Editing a nanobody against an F5/8 type C domain-containing protein from Diacronema lutheri

Target sequence: MSDNLASAENGGQALIATSWDQAHPPEHAIDGDDATFWVTTGMFPQELVVTLPASSAVARVMLRSVGIRRISIHACPTEQPGAYDTVLPETEIADGAGSRQSEVFTVKMEAVRHVKLVIHAGWDHFVAVNDIRLDGRKLD

Starting nanobody sequence: QVQLQESGGGLVQAGGSLRLSCAASGSKISKLIAGWYRQAPGKQREFVAISLEGSTDYAGSVKGRFTISRDNAKNTVYLQMNSLEPEDTAVYYCNVLKGMRLYWGQGTQVTVSA

Co-folded model of the target and the binder:
């Protein structure tokens, strides 16, 4: 069973989020709790940066959400956040008529410290992100 | 399972007021994100108002005229609509987010005559 490199239990941190409300902070996207979520409260685009505790190789990003319409994913290899490389170009996710979205993206992050999700558009006024999982391995 | 029932729509003259209600059953909605949306004939559904725990937001076209509120004892969300204009004519829908799923009501018609 692969471990989620992004989880707060494994040392992941929600470093930056462009918006949230008090009941739905960005940490809820990586806490492993099916009942919690991060919610956006401003205009698109919205961003969330997840920081890993060690440089890692990531092959899959798994995402559970409501309302995301267009998303891209970017990676930064340096300990201090800096330049990001695109690892998933802008991708449309089906609405699901308000049902939970469950996506698995194959990516190539050979050495990453920060993963940025950019939500370019929603199907409605907001999006909710329940779970972000980064499947891969820590580098030594 | 949340069921939502809108009511309070009707015909009103420009400058008038209406209060819409969104009554919920099957689950408490007091801490859920709830919103109001509207759809005029031939147009896309558009955002009107949203209530989160501790905050609210409004579409620019209704800000200052409409107010979203809650009555937790009645498990109901309201939309108070003041200074109504003909362009507010639409079917109004409420929704809530529960268990990472949006639940919608069937809508209530609001018609604002000149």
């Amino acid at each position: 069973m692969s471990d989620n490199l992004a989880s707060a239990e494994n040392g992941g941190q929600a470093l930056i989020a462009t918006s949230w409300d008090q009941a739905h902070p960005p940490e809820h996207a990586i806490d492993g709790d099916d009942a919690t979520f991060w919610v956006t409260t401003g205009m698109f685009p919205q961003e969330l940066v997840v920081t890993l505790p060690a440089s890692s190789a990531v092959a899959r990003v798994m995402l559970r959400s409501v309302g995301i319409r267009r998303i891209s994913i970017h990676a930064c290899p340096t300990e201090q956040p800096g330049a990001y490389d695109t690892v998933l170009p802008e991708t449309e996710i089906a609405d699901g008529a308000g049902s939970r979205q469950s996506e698995v993206f194959t990516v190539k992050m050979e050495a990453v410290r920060h993963v940025k999700l950019v939500i370019h558009a929603g199907w409605d006024h907001f999006v909710a992100v329940n779970d972000i999982r980064l499947d891969g391995r820590k580098l030594d | 399972q949340v069921q939502l029932q809108e009511s309070g729509g009707g015909l009103v003259q420009a400058g008038g007021s209406l209060r819409l209600s969104c009554a919920a059953s099957g689950s408490k909605i007091s801490k859920l994100i709830a919103g109001w949306y509207r759809q005029a004939p031939g147009k896309q559904r558009e955002f009107v108002a949203i209530s989160l725990e501790g905050s609210t937001d409004y579409a620019g076209s209704v800000k200052g005229r409409f107010t979203i509120s809650r009555d937790n004892a009645k498990n109901t969300v309201y939309l108070q609509m003041n200074s109504l204009e003909p362009e507010d004519t639409a079917v109004y829908y409420c929704n809530v987010l529960k268990g990472m799923r949006l639940y919608w009501g069937q809508g209530t018609q609001v018609t604002v005559s000149a």

The site combined strands and loops. The binder's CDR3 lay against target Phe37, Val66, Gly98, Arg100 and Phe126, with CDR1 alongside. Its CDR2 reached target Asp21, Ala23, Val39, Thr41 and His125, and its framework met Asp124 and His125. Numbering runs sequentially along each chain, without an antibody scheme. All structures and binding effects described here were computed, and none was measured. Each mutant was compared with the parent sequence, meaning the best design up to that point.

The first mutant changed binder leucine 97 to glycine and glycine 99 to serine, and computed binding went down sharply. No reliable complex emerged. Leu97 had rested on target Phe37, Val66 and Phe126, while Gly99 only grazed target Arg100. Removing the leucine side chain plausibly left a nonpolar hollow unfilled, though the edits were not separated.

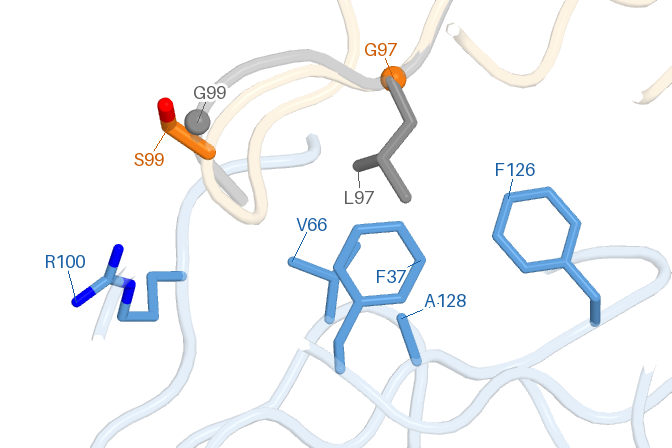
Leucine 97 to glycine and glycine 99 to serine, overlaid on the parent pose near target Phe37, Val66, Arg100 and Phe126, with old side chains gray, new ones orange and target residues blue. Throughout, dashed lines are the polar contacts of just the one model drawn; a bond that most other predictions lack is treated as absent in the text.

With binder aspartate 57 to glutamate and glycine 99 to serine, predicted affinity increased. Glu57 kept the aspartate's hydrogen bond to target His125, and also touched Thr41 and hydrogen-bonded to the Gly42 backbone, a reach its extra methylene probably allowed. Ser99 still only brushed target Arg100, and its share was unclear. Both edits were carried forward.

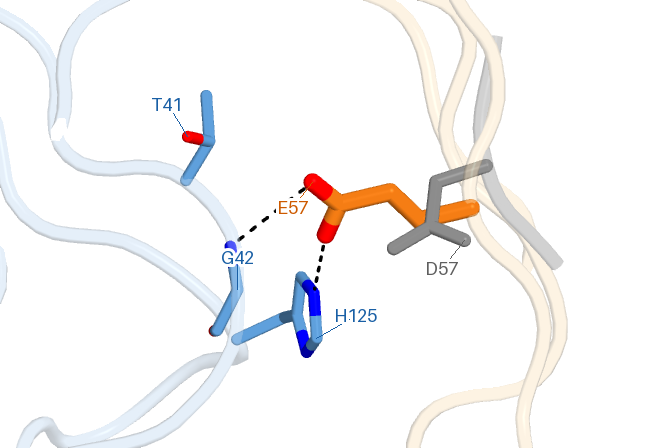
Aspartate 57 to glutamate, with target Thr41, Gly42 and His125.

Binder glutamate 57 to threonine, paired with arginine 101 to glutamine, brought a large decrease in predicted affinity. The mutant could not be placed confidently. Short, neutral threonine seemed unlikely to span target Gly42 and His125 as glutamate had. Arg101 had made only glancing contact with target Val66 and Gly98, but its lost charge could also have mattered.

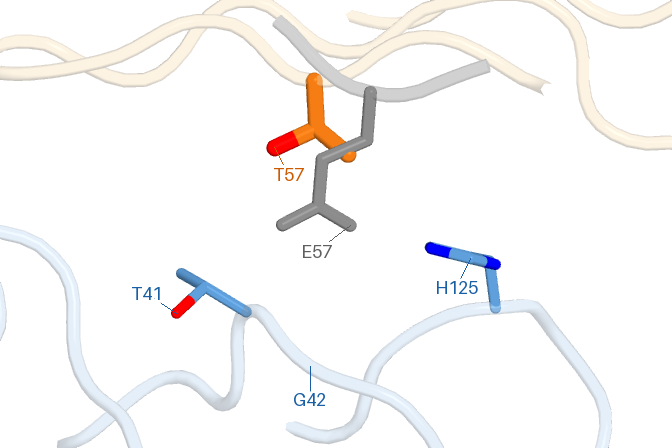
Glutamate 57 to threonine, with target Thr41, Gly42 and His125.

The next mutant took binder glycine 54 to threonine and leucine 102 to methionine, and computed binding went up greatly. Gly54 had lacked a steady partner, whereas Thr54 packed against target Asp21 and Gln22, hydrogen-bonding to Asp21 through both backbone and side chain, and to the Gln22 backbone. Flexible Met102 kept the leucine's contacts with target Val66 and Gly98, including a backbone hydrogen bond to the latter, and added Phe126. Binder Ile33 left target His24. Either edit could have driven the gain, and both joined the parent sequence.

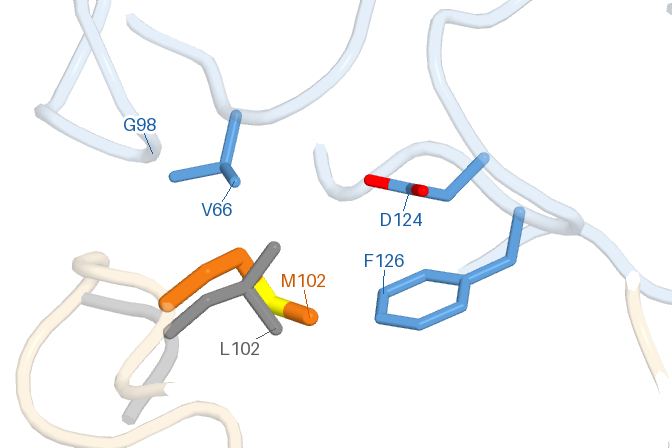
Leucine 102 to methionine, with target Val66, Gly98 and Phe126.

After binder glutamate 53 to proline and serine 99 to aspartate, predicted affinity increased. Glu53 had touched target Ala23 and hydrogen-bonded to His24, while Pro53 nestled against Asp21, Ala23 and His24. Proline may have stiffened the loop while removing a negative charge near Asp21. Asp99 remained at the fringe of target Arg100, although their opposite charges could have helped. Binder Leu52 lost its Asp21 contact and Thr54 its bond to Gln22. This mutant became the parent sequence.

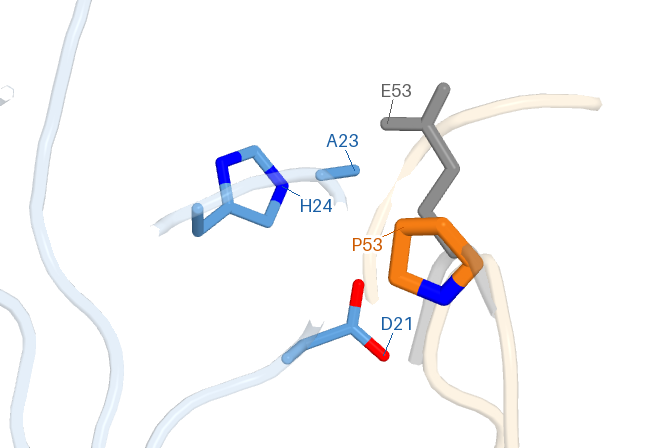
Glutamate 53 to proline, with target Asp21, Ala23 and His24.

Changing binder leucine 52 to tyrosine and leucine 97 to isoleucine made computed binding go down. Tyr52 retained target Val39 and Thr41, reached Asp21 and hydrogen-bonded to the Thr40 backbone. Binder Ser55 gained a bond to Asp21 and Ile33 regained His24, but Pro53 lost Asp21. Ile97 held target Val66 and Phe126 without Phe37, perhaps because it branches closer to the backbone. New contacts did not guarantee a better design, and the parent sequence stayed.

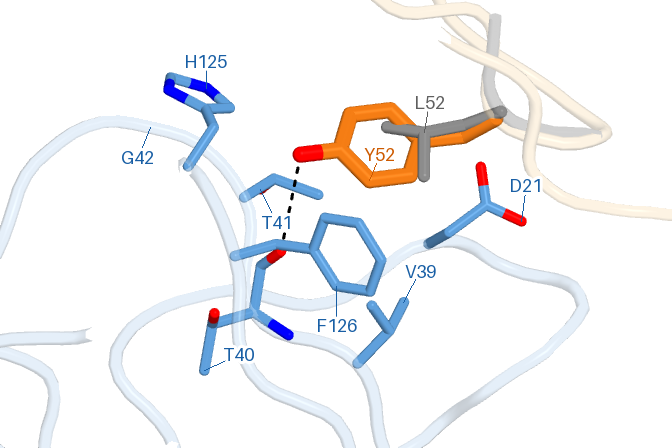
Leucine 52 to tyrosine, with target Asp21, Val39, Thr40 and Thr41.

Binder proline 53 to histidine came with methionine 100 to serine, and predicted affinity decreased steeply. No dependable pose was found. Met100 had stretched across target Phe37, Ser65, Val66, Arg100, Ala128 and Asn130, a pocket that small, polar serine could hardly fill. Histidine may also have crowded the target loop where Pro53 had sat.

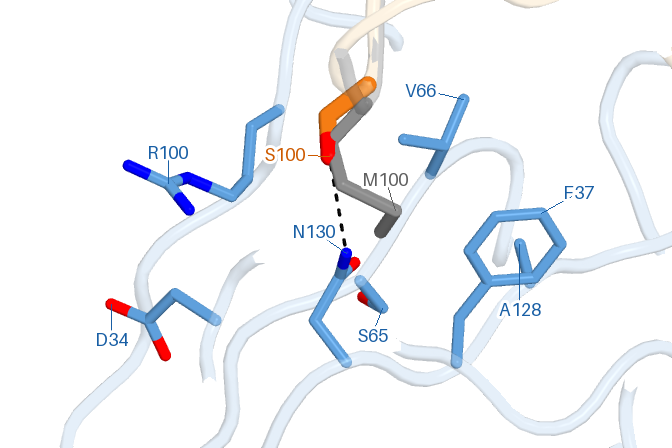
Methionine 100 to serine, with target Phe37, Ser65, Val66, Arg100, Ala128 and Asn130.

For binder threonine 54 to leucine plus serine 55 to tyrosine, computed binding went down a long way. Leu54 touched target Gln22 but gave up the threonine's hold on Asp21. Position 55, formerly just skimming Asp21, now packed against target Thr41 and hydrogen-bonded to its backbone. Binder Leu52 traded Val39 for Asp21, Pro53 lost Asp21 and Tyr37 lost His125, suggesting a wider disturbance of the fit.

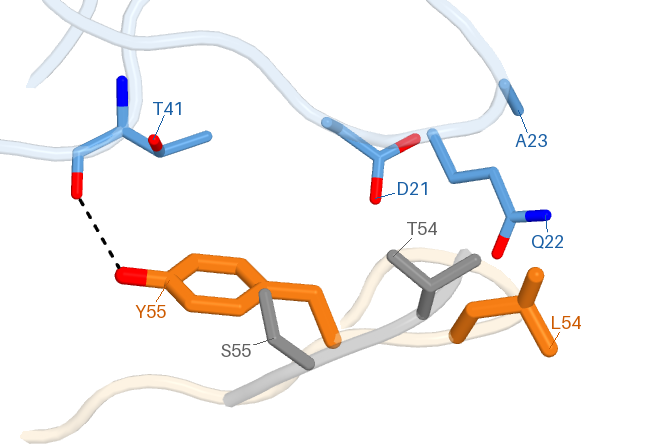
Threonine 54 to leucine and serine 55 to tyrosine, with target Asp21, Gln22 and Thr41.

Another mutant combined binder threonine 54 to valine with glutamate 57 to aspartate. Predicted affinity decreased greatly, and the pose was uncertain. Valine resembles threonine in shape but has no hydroxyl to offer target Asp21, and aspartate had earlier reached His125 without Thr41 or Gly42. Both polar anchors were probably weakened together.

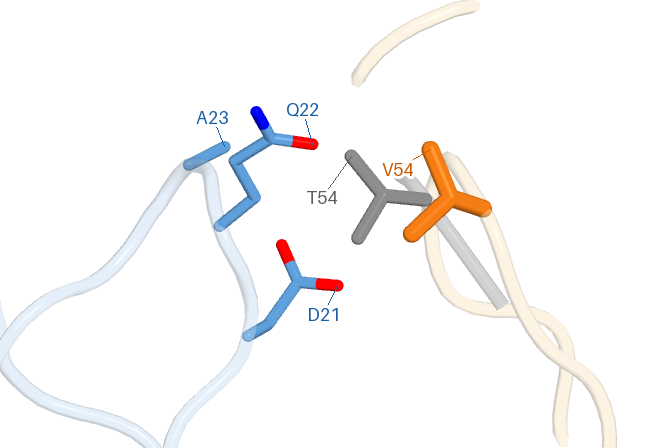
Threonine 54 to valine, with target Asp21, Gln22 and Ala23.

When binder leucine 97 went to arginine and methionine 100 to proline, computed binding went down heavily. There was no trustworthy complex to inspect. Arginine would have brought a charge to the nonpolar target residues Phe37, Val66 and Phe126, while proline would have constrained CDR3 and lacked methionine's reach.

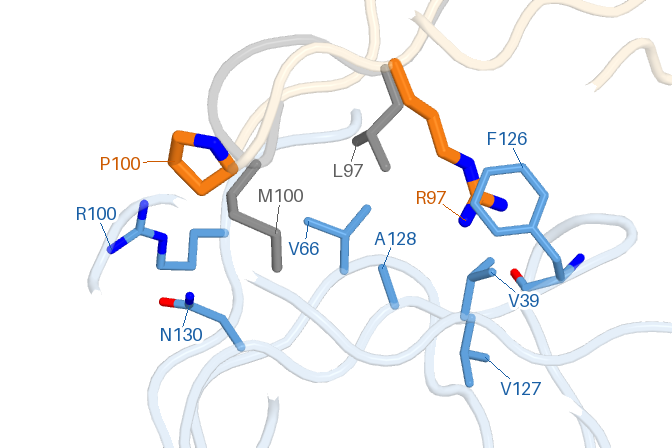
Leucine 97 to arginine and methionine 100 to proline, overlaid on the parent pose near target Val66, Arg100, Phe126 and Ala128.

Returning binder threonine 54 to glycine and aspartate 99 to glycine produced a large decrease in predicted affinity. Gly54 merely grazed target Asp21, without the threonine's hydrogen bonds, and Gly99 lost the faint contact with Arg100. Binder Ile33 lost Phe37 and Leu52 swapped Val39 for Asp21, though Met100 formed a backbone bond to target Arg100. The missing threonine offered the clearest explanation, but two glycines could also have loosened the loops.

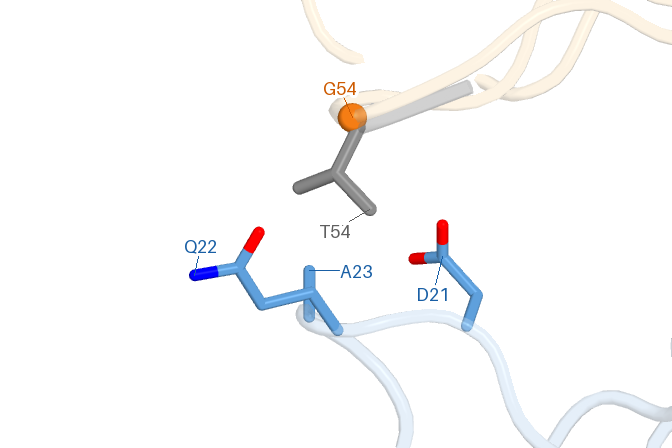
Threonine 54 to glycine, with target Asp21, Gln22 and Ala23.

With binder methionine 100 to leucine and arginine 101 to asparagine, computed binding went down substantially. Leu100 kept target Phe37, Val66, Arg100 and Asn130 but missed Ser65 and Ala128, suggesting that length mattered as well as hydrophobicity. Asn101 stayed peripheral, like the arginine. In the binder framework, Tyr37 lost target His125 and Trp104 lost Asp124.

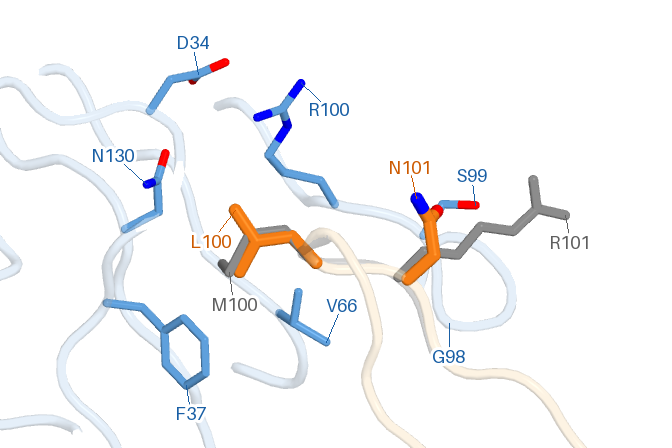
Methionine 100 to leucine and arginine 101 to asparagine, with target Phe37, Val66, Gly98, Arg100 and Asn130.

Binder isoleucine 33 to valine and serine 55 to asparagine left predicted affinity essentially unchanged. The smaller Val33 kept target Phe126 but lost Phe37 and Val39. Asn55 turned a glancing contact with target Asp21 into hydrogen bonds, Leu52 regained Asp21, and Thr54 re-engaged Gln22. Gains and losses may have cancelled, and the parent sequence was retained.

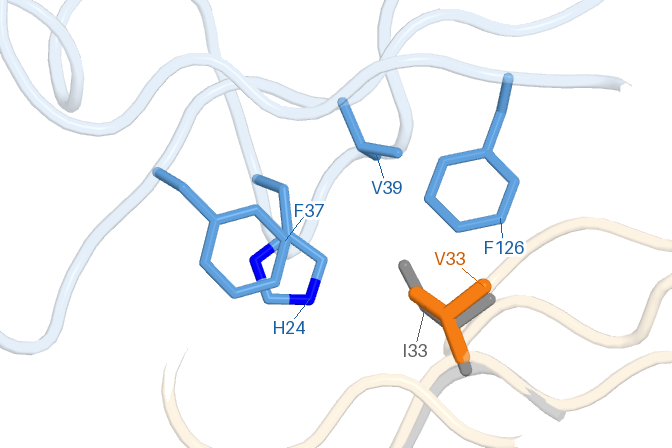
Isoleucine 33 to valine, with target Phe37, Val39 and Phe126.

A mutant with binder threonine 54 to lysine and leucine 97 to isoleucine saw computed binding go down sharply. Its placement was unreliable. Although lysine's charge complements target Asp21, its long chain may have been unable to copy threonine's close hydrogen bonding. Ile97 had previously given up target Phe37 and may have added to the loss.

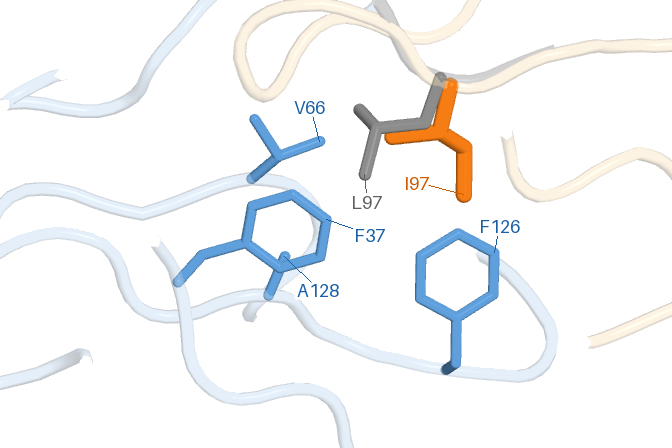
Leucine 97 to isoleucine, overlaid on the parent pose near target Phe37, Val66 and Phe126.

Pairing binder leucine 52 to lysine with leucine 97 to isoleucine decreased predicted affinity greatly. Again no convincing complex formed. Leu52 had packed against target Val39 and Thr41. The same Ile97 had allowed a pose alongside Tyr52, so a charge probably suited this patch less well than an aromatic ring.

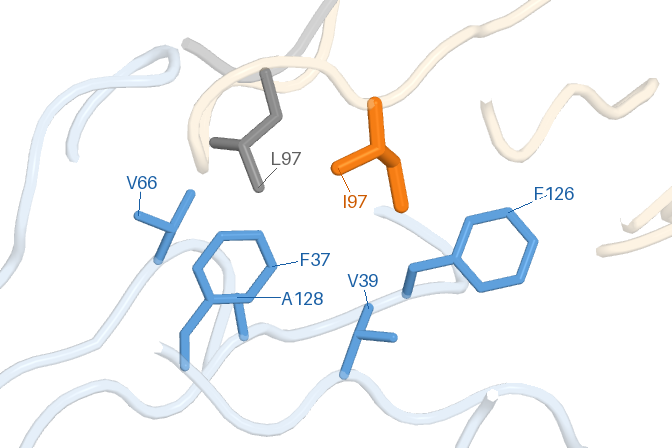
Leucine 97 to isoleucine, with target Phe37, Val66 and Phe126.

The best design overall was the fifth mutant, carrying Pro53, Thr54, Glu57, Asp99 and Met102. Its interface was modelled confidently, and its predicted affinity was far above that of the starting nanobody.

Final nanobody sequence: QVQLQESGGGLVQAGGSLRLSCAASGSKISKLIAGWYRQAPGKQREFVAISLPTSTEYAGSVKGRFTISRDNAKNTVYLQMNSLEPEDTAVYYCNVLKDMRMYWGQGTQVTVSA

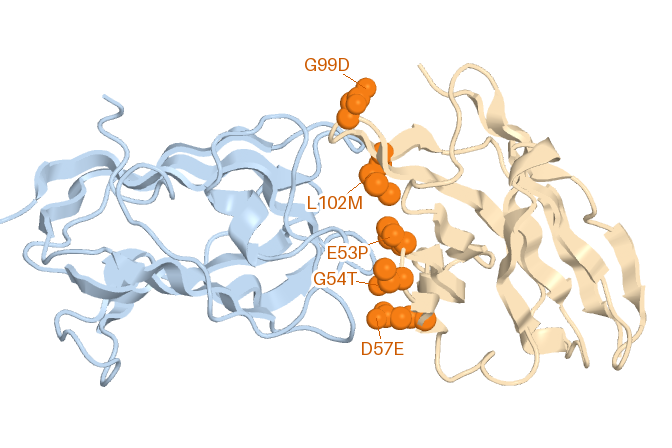
The whole final complex, with the target pale blue, the binder pale orange and side chains that differ from the start as orange spheres.

Because edits came in pairs, preferences at single positions remained inferences. The predictions favored nonpolar coverage of target Phe37, Val66 and Phe126 by binder Leu97, Met100 and Met102, with the long, unbranched Met100 extending to Ser65 and Ala128. In CDR2 they favored leucine at 52 against target Val39, proline at 53 against Ala23 and His24, a small hydrogen-bond donor at 54 for Asp21, and glutamate at 57 to bridge Gly42 and His125. Binder Tyr37, Phe47, Ile50 and Trp104 covered the target's Asp124 to Phe126 loop, and Arg45 formed a salt bridge with Asp124, but none of these was varied. The predictions disfavored mutants that shortened 57, 97 or 100, put charge at 52 or 97, used isoleucine at 97, or removed the hydroxyl at 54.